# Nanobody variants against a Bacteroidota sensor of an ECF-type sigma factor

This site on the sensor of an ECF-type sigma factor, from Bacteroidota, posed a problem of mixed chemistry. Its helices displayed alanines and larger nonpolar side chains among lysines, glutamates and arginine, so a binder had to cover greasy surface while accommodating charges of both signs. All structures and outcomes here were computed, with a model's assessment of the interface standing in for measured binding.

Target sequence: MRKLLIVAWMFIGLSAIAQEQSEIEQDPKALEKINALRIAYISEKLGLTTEQAEKFWPVYREFSDKRRELRQELLVARKDLKPGEDPEKDARLMKLGLDLKQRELDLEKTYSERMLKVITAQQILSLRKAEGDFQVMLRDLIQQRRLMQQRNETIRERNQRLRQQDN

Starting nanobody: QVQLQESGGGLVQAGGSLRLSCAASGFTYRIHIDGWYRQAPGKEREFVAWIIPNGIAEYADSVKGRFTISRDNAKNTVYLQMNSLKPEDTAVYYCARYEFTPLAILEYWGQGTQVTVSS

The two are predicted to dock like this:
């Protein structure tokens, strides 16, 4: 079962619980809250002045949107692929992955130059750390919430069995 | 121990203005968002606006250009200036705060203040 508050950008792989990162995309209220918290976290960690924030956020939002589109392109291409079934498709996917990594680097270089017009290089370095730290904290919070849900589900199942035994 | 208290609601004619206040007390975290949500009778609660301590704000499309969210950091108070009010703005308005701590995302709500816009 997939509560998607936070998972869409963290899991690519064969984990037993990584079945749908799209659950975050299906809950607009959760996605909006997470995005707002990301903005608050990054603004605080960069120490943005009001003037800096007004000029920075349009640039960062544009960068973030384009980066998300690139990452989505790979995710879509991998969704229906069964590895080993078609070597030519496997080779094309490998080349796409390398192309997307290069395009993401180019995007980062372009937007770093634009960000330097409105914030300092030290603040840009802090941005990379702040983004990484936010992802880690979010991942930990999702894991804590998932463990709590599993515990509550187990308790409910146990209680239902006890009630049926009295019947 | 922590509290959000809304005030400033009331009855106003269409085209009029109201200013809502949300006083926050007992909160200690610097990384947070303050926002306004509203709920009309028979409808789900919907987002109106949010603001962070350094002044960045976002608005729902339905209120953009008419409503302004602001904050006074010294008073730890958030305001919603509502102009050009329409009957469809009639709702209970709630103040909310979300705190991002290392351990959790904490969510707090006020009691709500009624806004009624008559035609």
């Amino acid at each position: 079962m997939r509560k998607l508050l936070i998972v869409a950008w963290m899991f690519i792989g064969l984990s037993a619980i990584a079945q749908e990162q799209s659950e975050i995309e299906q809950d607009p209220k959760a996605l909006e809250k997470i995005n707002a918290l990301r903005i608050a976290y990054i603004s605080e960690k960069l120490g943005l002045t009001t003037e800096q924030a007004e000029k920075f956020w349009p640039v960062y939002r544009e960068f973030s949107d384009k980066r998300r589109e690139l990452r989505q392109e790979l995710l879509v291409a991998r969704k229906d692929l069964k590895p080993g079934e078609d070597p030519e498709k496997d080779a094309r996917l490998m080349k796409l992955g390398l192309d997307l990594k290069q395009r993401e680097l180019d995007l980062e270089k372009t937007y770093s130059e634009r960000m330097l017009k409105v914030i300092t290089a030290q603040q840009i370095l802090s941005l990379r750390k702040a983004e990484g730290d936010f992802q880690v904290m979010l991942r930990d919070l999702i894991q804590q919430r998932r463990l709590m849900q599993q515990r509550n589900e187990t308790i409910r199942e146990r209680n239902q069995r006890l009630r049926q035994q009295d019947n | 121990q922590v509290q959000l208290q809304e005030s400033g609601g009331g009855l106003v004619q269409a085209g009029g203005s109201l200013r809502l206040s949300c006083a926050a007390s007992g909160f200690t975290y610097r990384i947070h968002i303050d926002g306004w949500y509203r709920q009309a009778p028979g409808k789900e609660r919907e987002f109106v606006a949010w603001i962070i301590p350094n002044g960045i704000a976002e608005y729902a499309d339905s209120v953009k250009g008419r409503f302004t969210i602001s904050r006074d950091n010294a008073k730890n108070t958030v305001y919603l200036q509502m102009n050009s009010l329409k009957p469809e703005d009639t709702a209970v308005y709630y103040c909310a705060r979300y705190e991002f701590t290392p351990l959790a995302i904490l969510e707090y709500w006020g009691q709500g203040t009624q806004v009624t816009v008559s035609s």

Residues are numbered sequentially along each chain, without an antibody numbering scheme. Each variant was built on the current lead, initially the starting nanobody.

## Y98→L, F100→V and A104→E

All three swaps fell in the binder's CDR3. Y98 had rested against target K33, F100 had lain among target L37, Y41, F134, M137 and L141, and A104 had grazed L141. The variant ranked worse, and the model could not place it reliably. Lost aromatic surface or a new charge beside nonpolar residues may have been responsible.

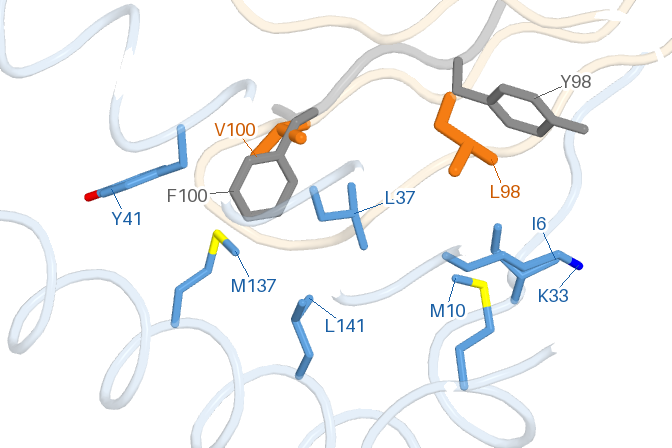
F100→V and Y98→L near target K33, L37, Y41, M137 and L141, with old side chains gray, new ones orange and target residues blue. Only one of the repeated predictions is pictured each time, with dashes for its possible hydrogen bonds; the text follows the consensus of the predictions, so the two can differ.

## Y98→E

The CDR3 tyrosine lying against target K33 became glutamate. Predicted affinity fell, and no dependable binding geometry emerged. Although glutamate could in principle pair with lysine, a broad ring along the lysine's hydrocarbon stem probably served better.

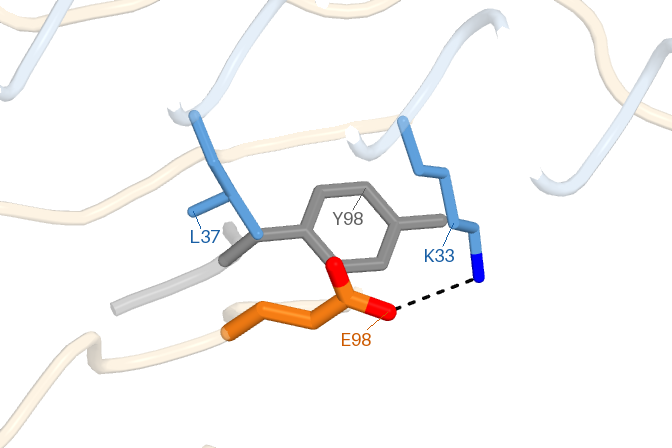
Y98→E beside target K33 and L37.

## W50→K, E58→D and F100→Y

In CDR2, W50 had covered target A36 and I39, and E58 had formed a salt bridge with target R61. In CDR3, F100 had occupied the patch around target F134. Together the swaps were predicted to destabilize the complex. The resulting placement was too uncertain to interpret, though replacing tryptophan with a charge over nonpolar surface was one plausible cost.

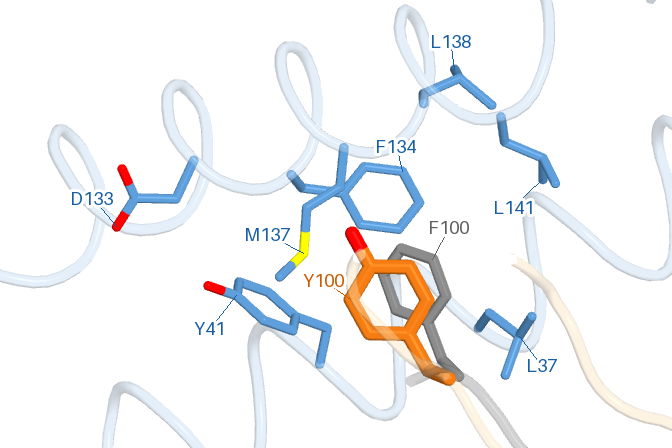
F100→Y among target L37, Y41, F134, M137 and L141.

## I33→R, F100→H and I105→V

CDR1's I33 had touched target A36 and L37, while CDR3's I105 had shared target L37 and L141 with F100. By the model, this variant was less likely to bind, and its orientation was unresolved. All three swaps removed hydrophobic character around target L37, which may have mattered collectively.

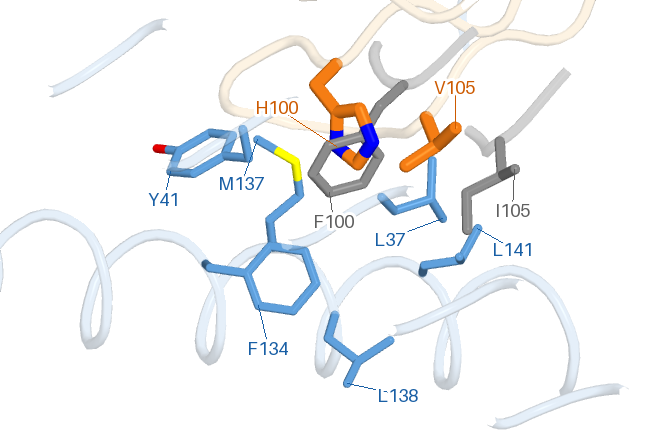
F100→H and I105→V with target L37, Y41, F134, M137 and L141.

## F100→Y

This swap added only a hydroxyl to the CDR3 ring seated among target L37, Y41, F134, M137 and L141. It ranked worse, with no trustworthy pose, and the starting nanobody remained the current lead. The largely nonpolar patch probably offered too little compensation for stripping water from a hydroxyl.

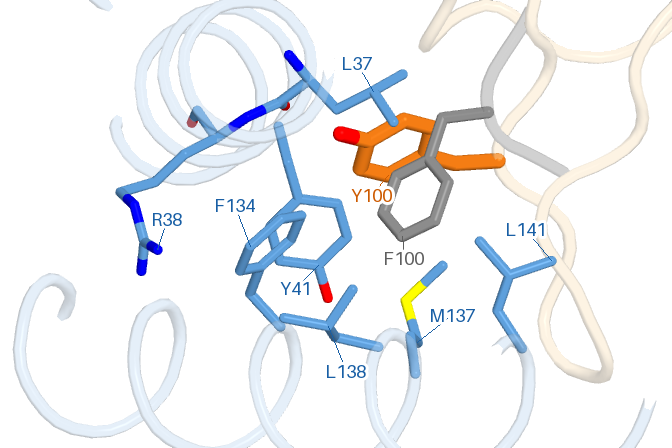
F100→Y near target L37, R38, Y41, F134 and M137.

## E58→R

The charge was reversed at CDR2's E58, which had been paired with target R61. Predicted affinity rose sharply, and the variant became the current lead.

R58 sat near the like-charged R61, so its own contacts did not explain the gain. Elsewhere, binder W50 reached target A40, binder N54 hydrogen-bonded to the backbone of target L48, and binder E107 formed a salt bridge with target R145. Binder I56 and I105 lost touch with target W57 and L37, respectively. The benefit may have come from this wider readjustment.

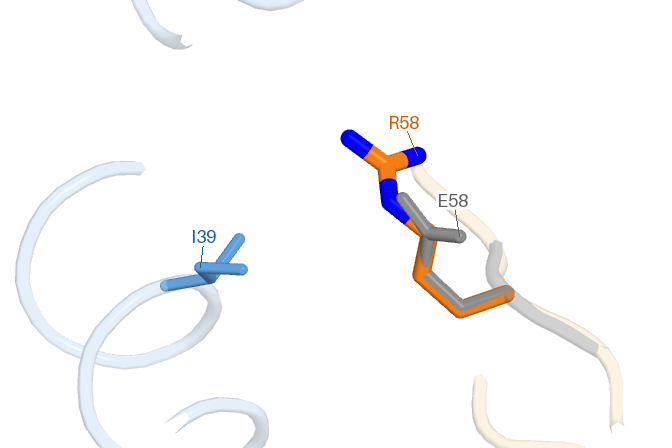
E58→R near target I39, with the old binder superimposed on the new pose.

## I56→Y, R58→E and F100→L

In CDR2, I56 had contacted target T50 and A53, and R58 had stood near target R61. CDR3's F100 had met target Y41, F134 and M137. The combination ranked better and was carried forward.

The pose shifted. Y56 spread across target I39, A53, E54 and W57, E58 recovered its salt bridge with R61, and L100 kept the phenylalanine's partners. Binder I31, I33 and F47 gained contacts, while others to target A40 and E44 were lost. Tyrosine's broader coverage and the restored charge pair were plausible contributors, but neither was tested alone.

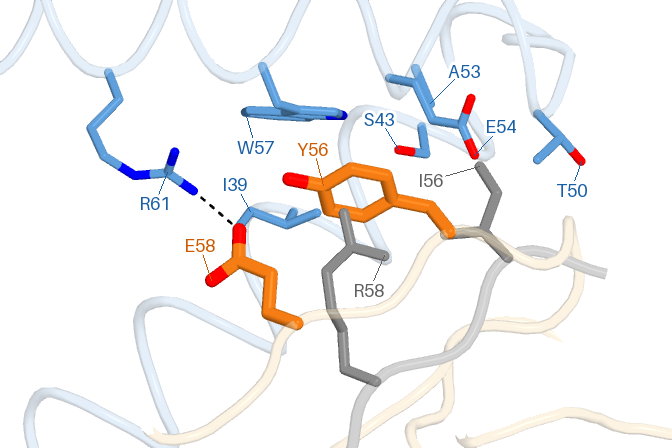
I56→Y and R58→E with target I39, A53, E54, W57 and R61.

## T101→I

CDR3's T101, which had only brushed target M137 and L141, became isoleucine. The ranking hardly moved, so the current lead stayed. I101 found no consistent partner, although binder L103 gained contact with target D140. The added nonpolar surface apparently had little to cover.

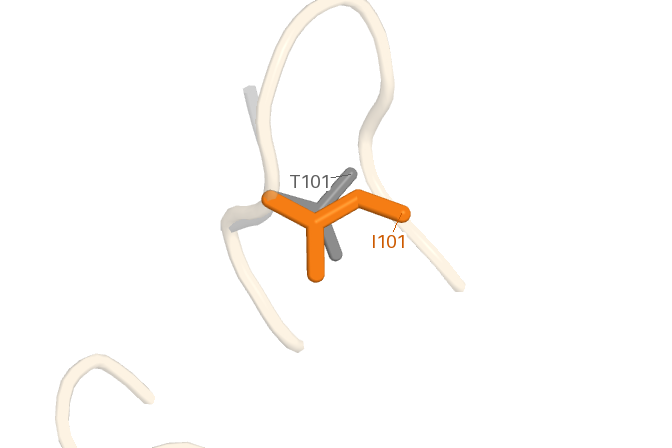
T101→I, with no target residue near enough to draw.

## R30→S

In CDR1, R30 had lain against target E44 and formed a salt bridge with it. Serine left predicted affinity essentially unchanged and was not kept. S30 hydrogen-bonded to the same glutamate, suggesting that a neutral donor could substitute for the charge pair.

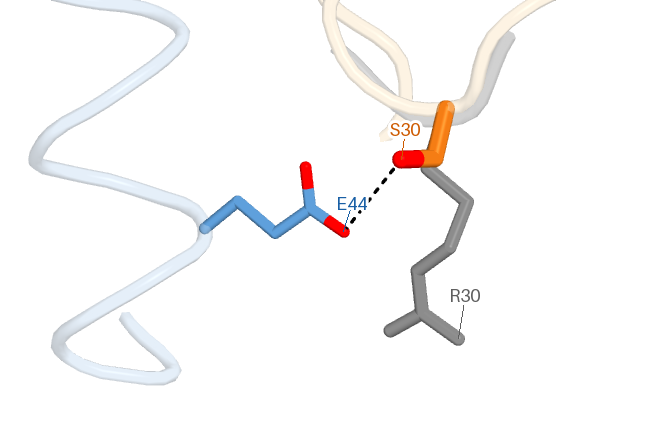
R30→S beside target E44.

## H32→V

Valine replaced CDR1's H32, which had made glancing contact with target A40. The variant ranked about level with the current lead and was set aside. V32 was equally peripheral, which probably explained the indifference, though neighboring binder I33 gained contact with A40.

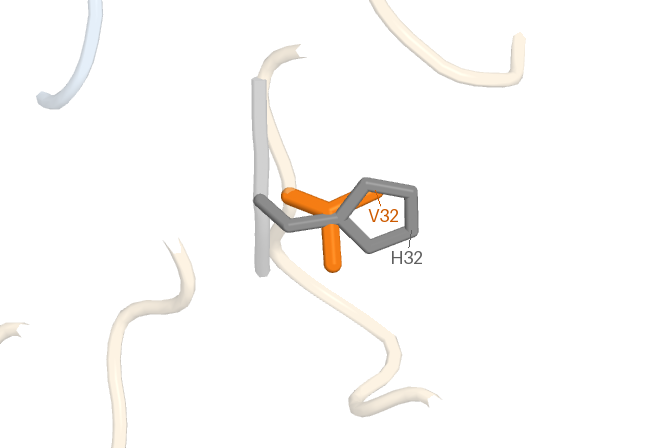
H32→V, with no target residue within drawing range.

## I52→L, E58→D and P102→R

CDR2's I52 had rested on target A40, and E58 had paired with target R61. CDR3's P102 had skimmed target L141. The model judged this variant less likely to bind.

L52 touched target I39 and A40, R102 only grazed target M137 and L141, and D58 had no lasting partner. Aspartate may have been too short to reach R61, although losing proline could also have loosened CDR3.

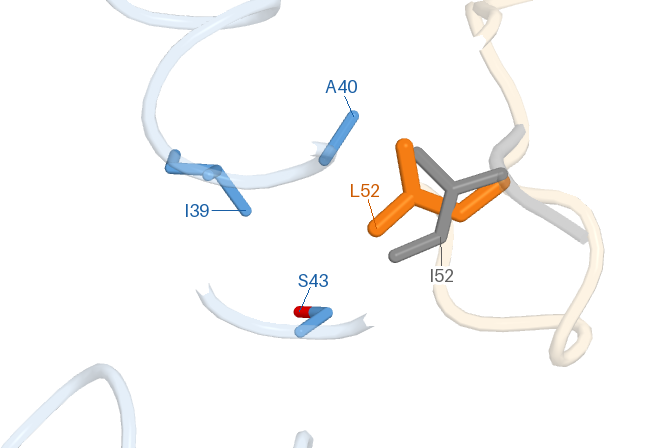
I52→L near target I39, A40 and S43, with the old binder overlaid on the new pose.

## I33→V, P53→R and L103→R

CDR1's I33 had contacted target A36 and L37, CDR2's P53 had lacked a regular partner, and CDR3's L103 had lightly touched target L141 and Q144. These swaps were predicted to stabilize the complex, and all three entered the current lead.

V33 kept the same partners, R103 stayed peripheral, and R53 formed a salt bridge with target E44. The binder's own framework E44 lost a salt bridge to target K29. The new R53 pairing seemed the likeliest benefit, though no variant isolated it.

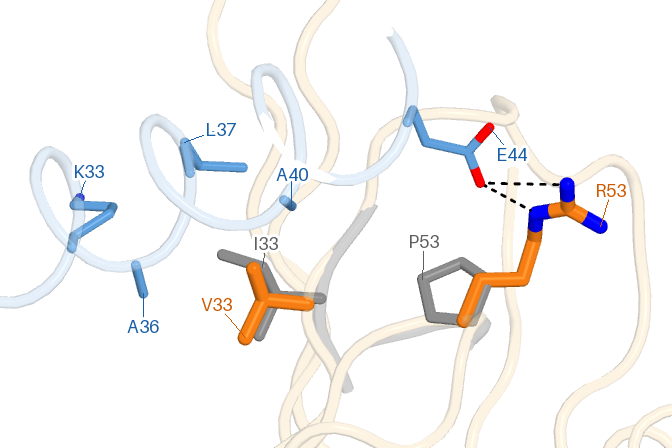
I33→V and P53→R with target A36, L37, A40 and E44.

## R30→Q, I31→V and G55→M

In CDR1, R30 had paired with target E44, and I31 had lain against target A40, Y41 and E44. CDR2's G55 had just reached target T50. Predicted affinity fell.

Q30 hydrogen-bonded to E44, V31 retained its partners, and M55 met target L48, T50 and A53. However, the pose shifted: binder N54 lost its hydrogen bonds to target L48 and T50, and binder Y56 traded target E54 for P58. Bulk in place of glycine may have pushed CDR2 out of position.

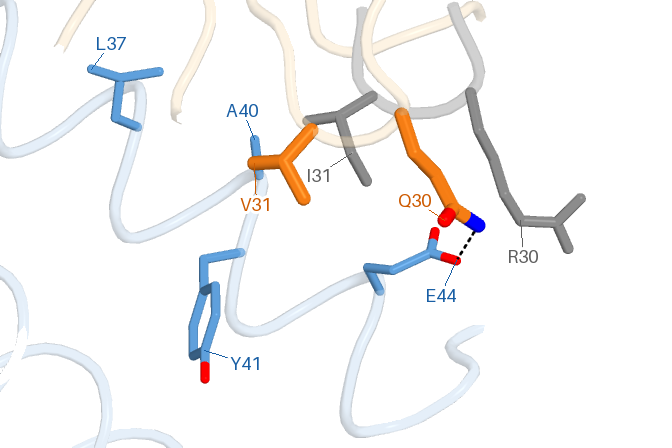
I31→V and R30→Q near target L37, A40, Y41 and E44.

## R53→N, N54→T and Y56→M

Within CDR2, R53 had paired with target E44, N54 had hydrogen-bonded to target L48 and T50, and Y56 had covered target I39, A53, E54 and W57. The variant ranked worse.

N53 scarcely reached E44, T54 kept only its backbone hydrogen bond to T50, and M56 no longer met E54. Each swap gave up an interaction, so the cost may have been shared.

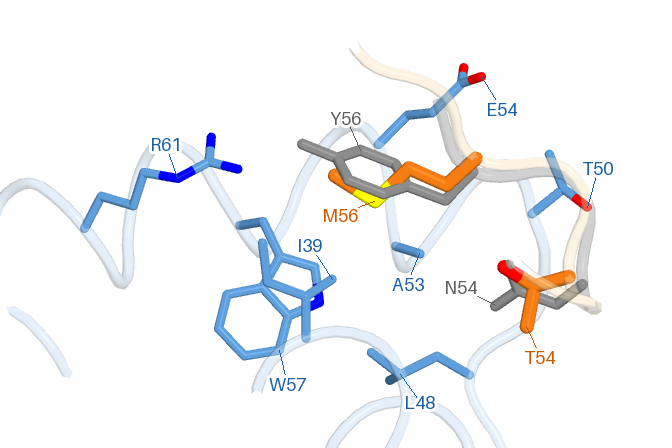
Y56→M and N54→T with target I39, L48, T50, A53, E54 and W57.

## I52→W

Tryptophan replaced the CDR2 isoleucine lying over target I39 and A40. Binding was about as likely as before, by the model, and the swap was not retained. W52 kept those partners, added target A36 and hydrogen-bonded to its backbone, while binder L100 gained target L37. Packing lost by binder R30, V33 and W50 probably offset these gains.

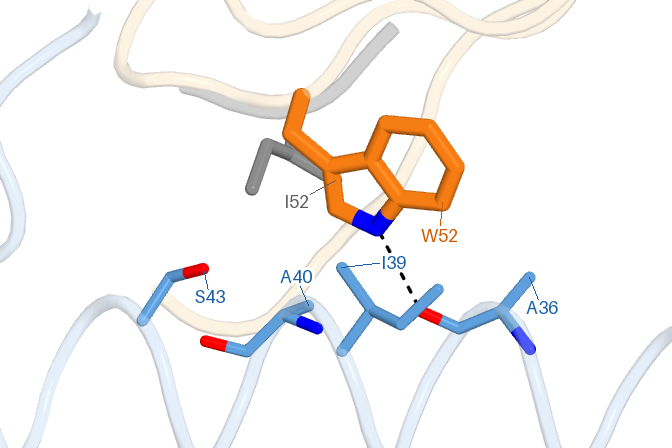
I52→W beside target A36, I39, A40 and S43.

## A104→G

This swap removed the methyl group from CDR3's A104, which had marginal contact with target L141. Predicted affinity held roughly steady, leaving the current lead in place. G104 remained at the edge of L141, suggesting that the methyl had contributed little.

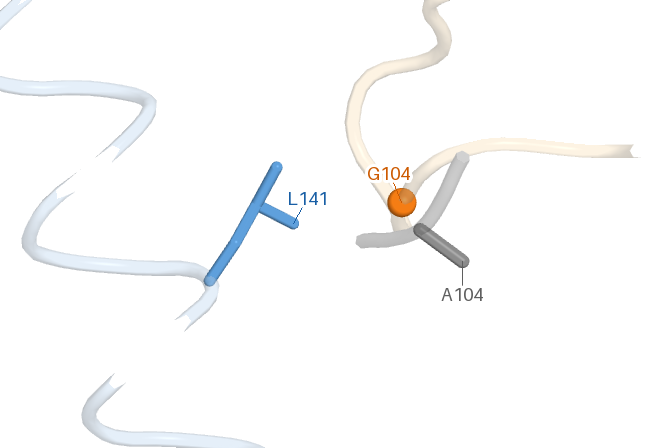
A104→G beside target L141.

## The lead with I33→V, P53→R, I56→Y, F100→L and L103→R

The best design overall carried these five swaps, with position 58 back at its original glutamate. It ranked far better than the start, and its interface was predicted with confidence.

Final nanobody: QVQLQESGGGLVQAGGSLRLSCAASGFTYRIHVDGWYRQAPGKEREFVAWIIRNGYAEYADSVKGRFTISRDNAKNTVYLQMNSLKPEDTAVYYCARYELTPRAILEYWGQGTQVTVSS

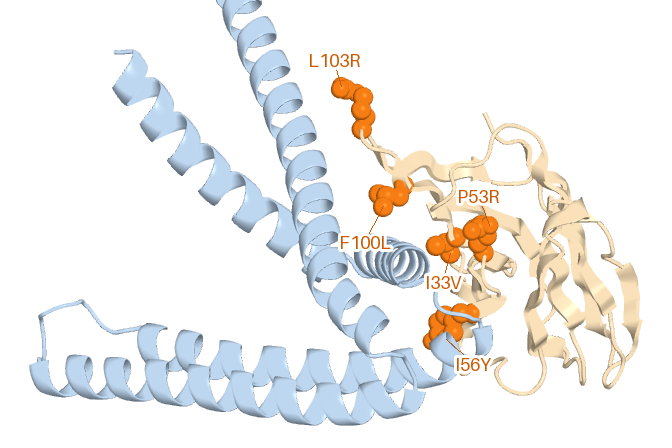
The whole final complex, with the target pale blue, the binder pale orange and side chains that differ from the start as orange spheres.

## What the predictions favored

The predictions favored nonpolar coverage of target A36, L37, I39, A40 and Y41, supplied by binder I31, V33, W50 and I52. In CDR3, Y98 and I105 lay along target K33 and L37, while leucine or phenylalanine at 100 suited the patch around target F134 and M137. In CDR2, the preferred design combined a broad aromatic at 56 with N54 hydrogen-bonded to the target's loop and glycine beside it.

Around this core, binder R30 and R53 paired with target E44, binder E58 with target R61, and binder E107 with target K33. Not every pair was essential: serine served at 30, and arginine at 58 gave a large predicted gain in an earlier background. Single swaps at binder 32, 101 and 104 made little difference.

The clearest things to avoid were glutamate at binder 98 and tyrosine at 100, each unfavorable alone. Combined swaps argued more tentatively against charges at 33 or 50, bulk at 55 and aspartate at 58. Overall, the model preferred a nonpolar center with polar partners along its edges.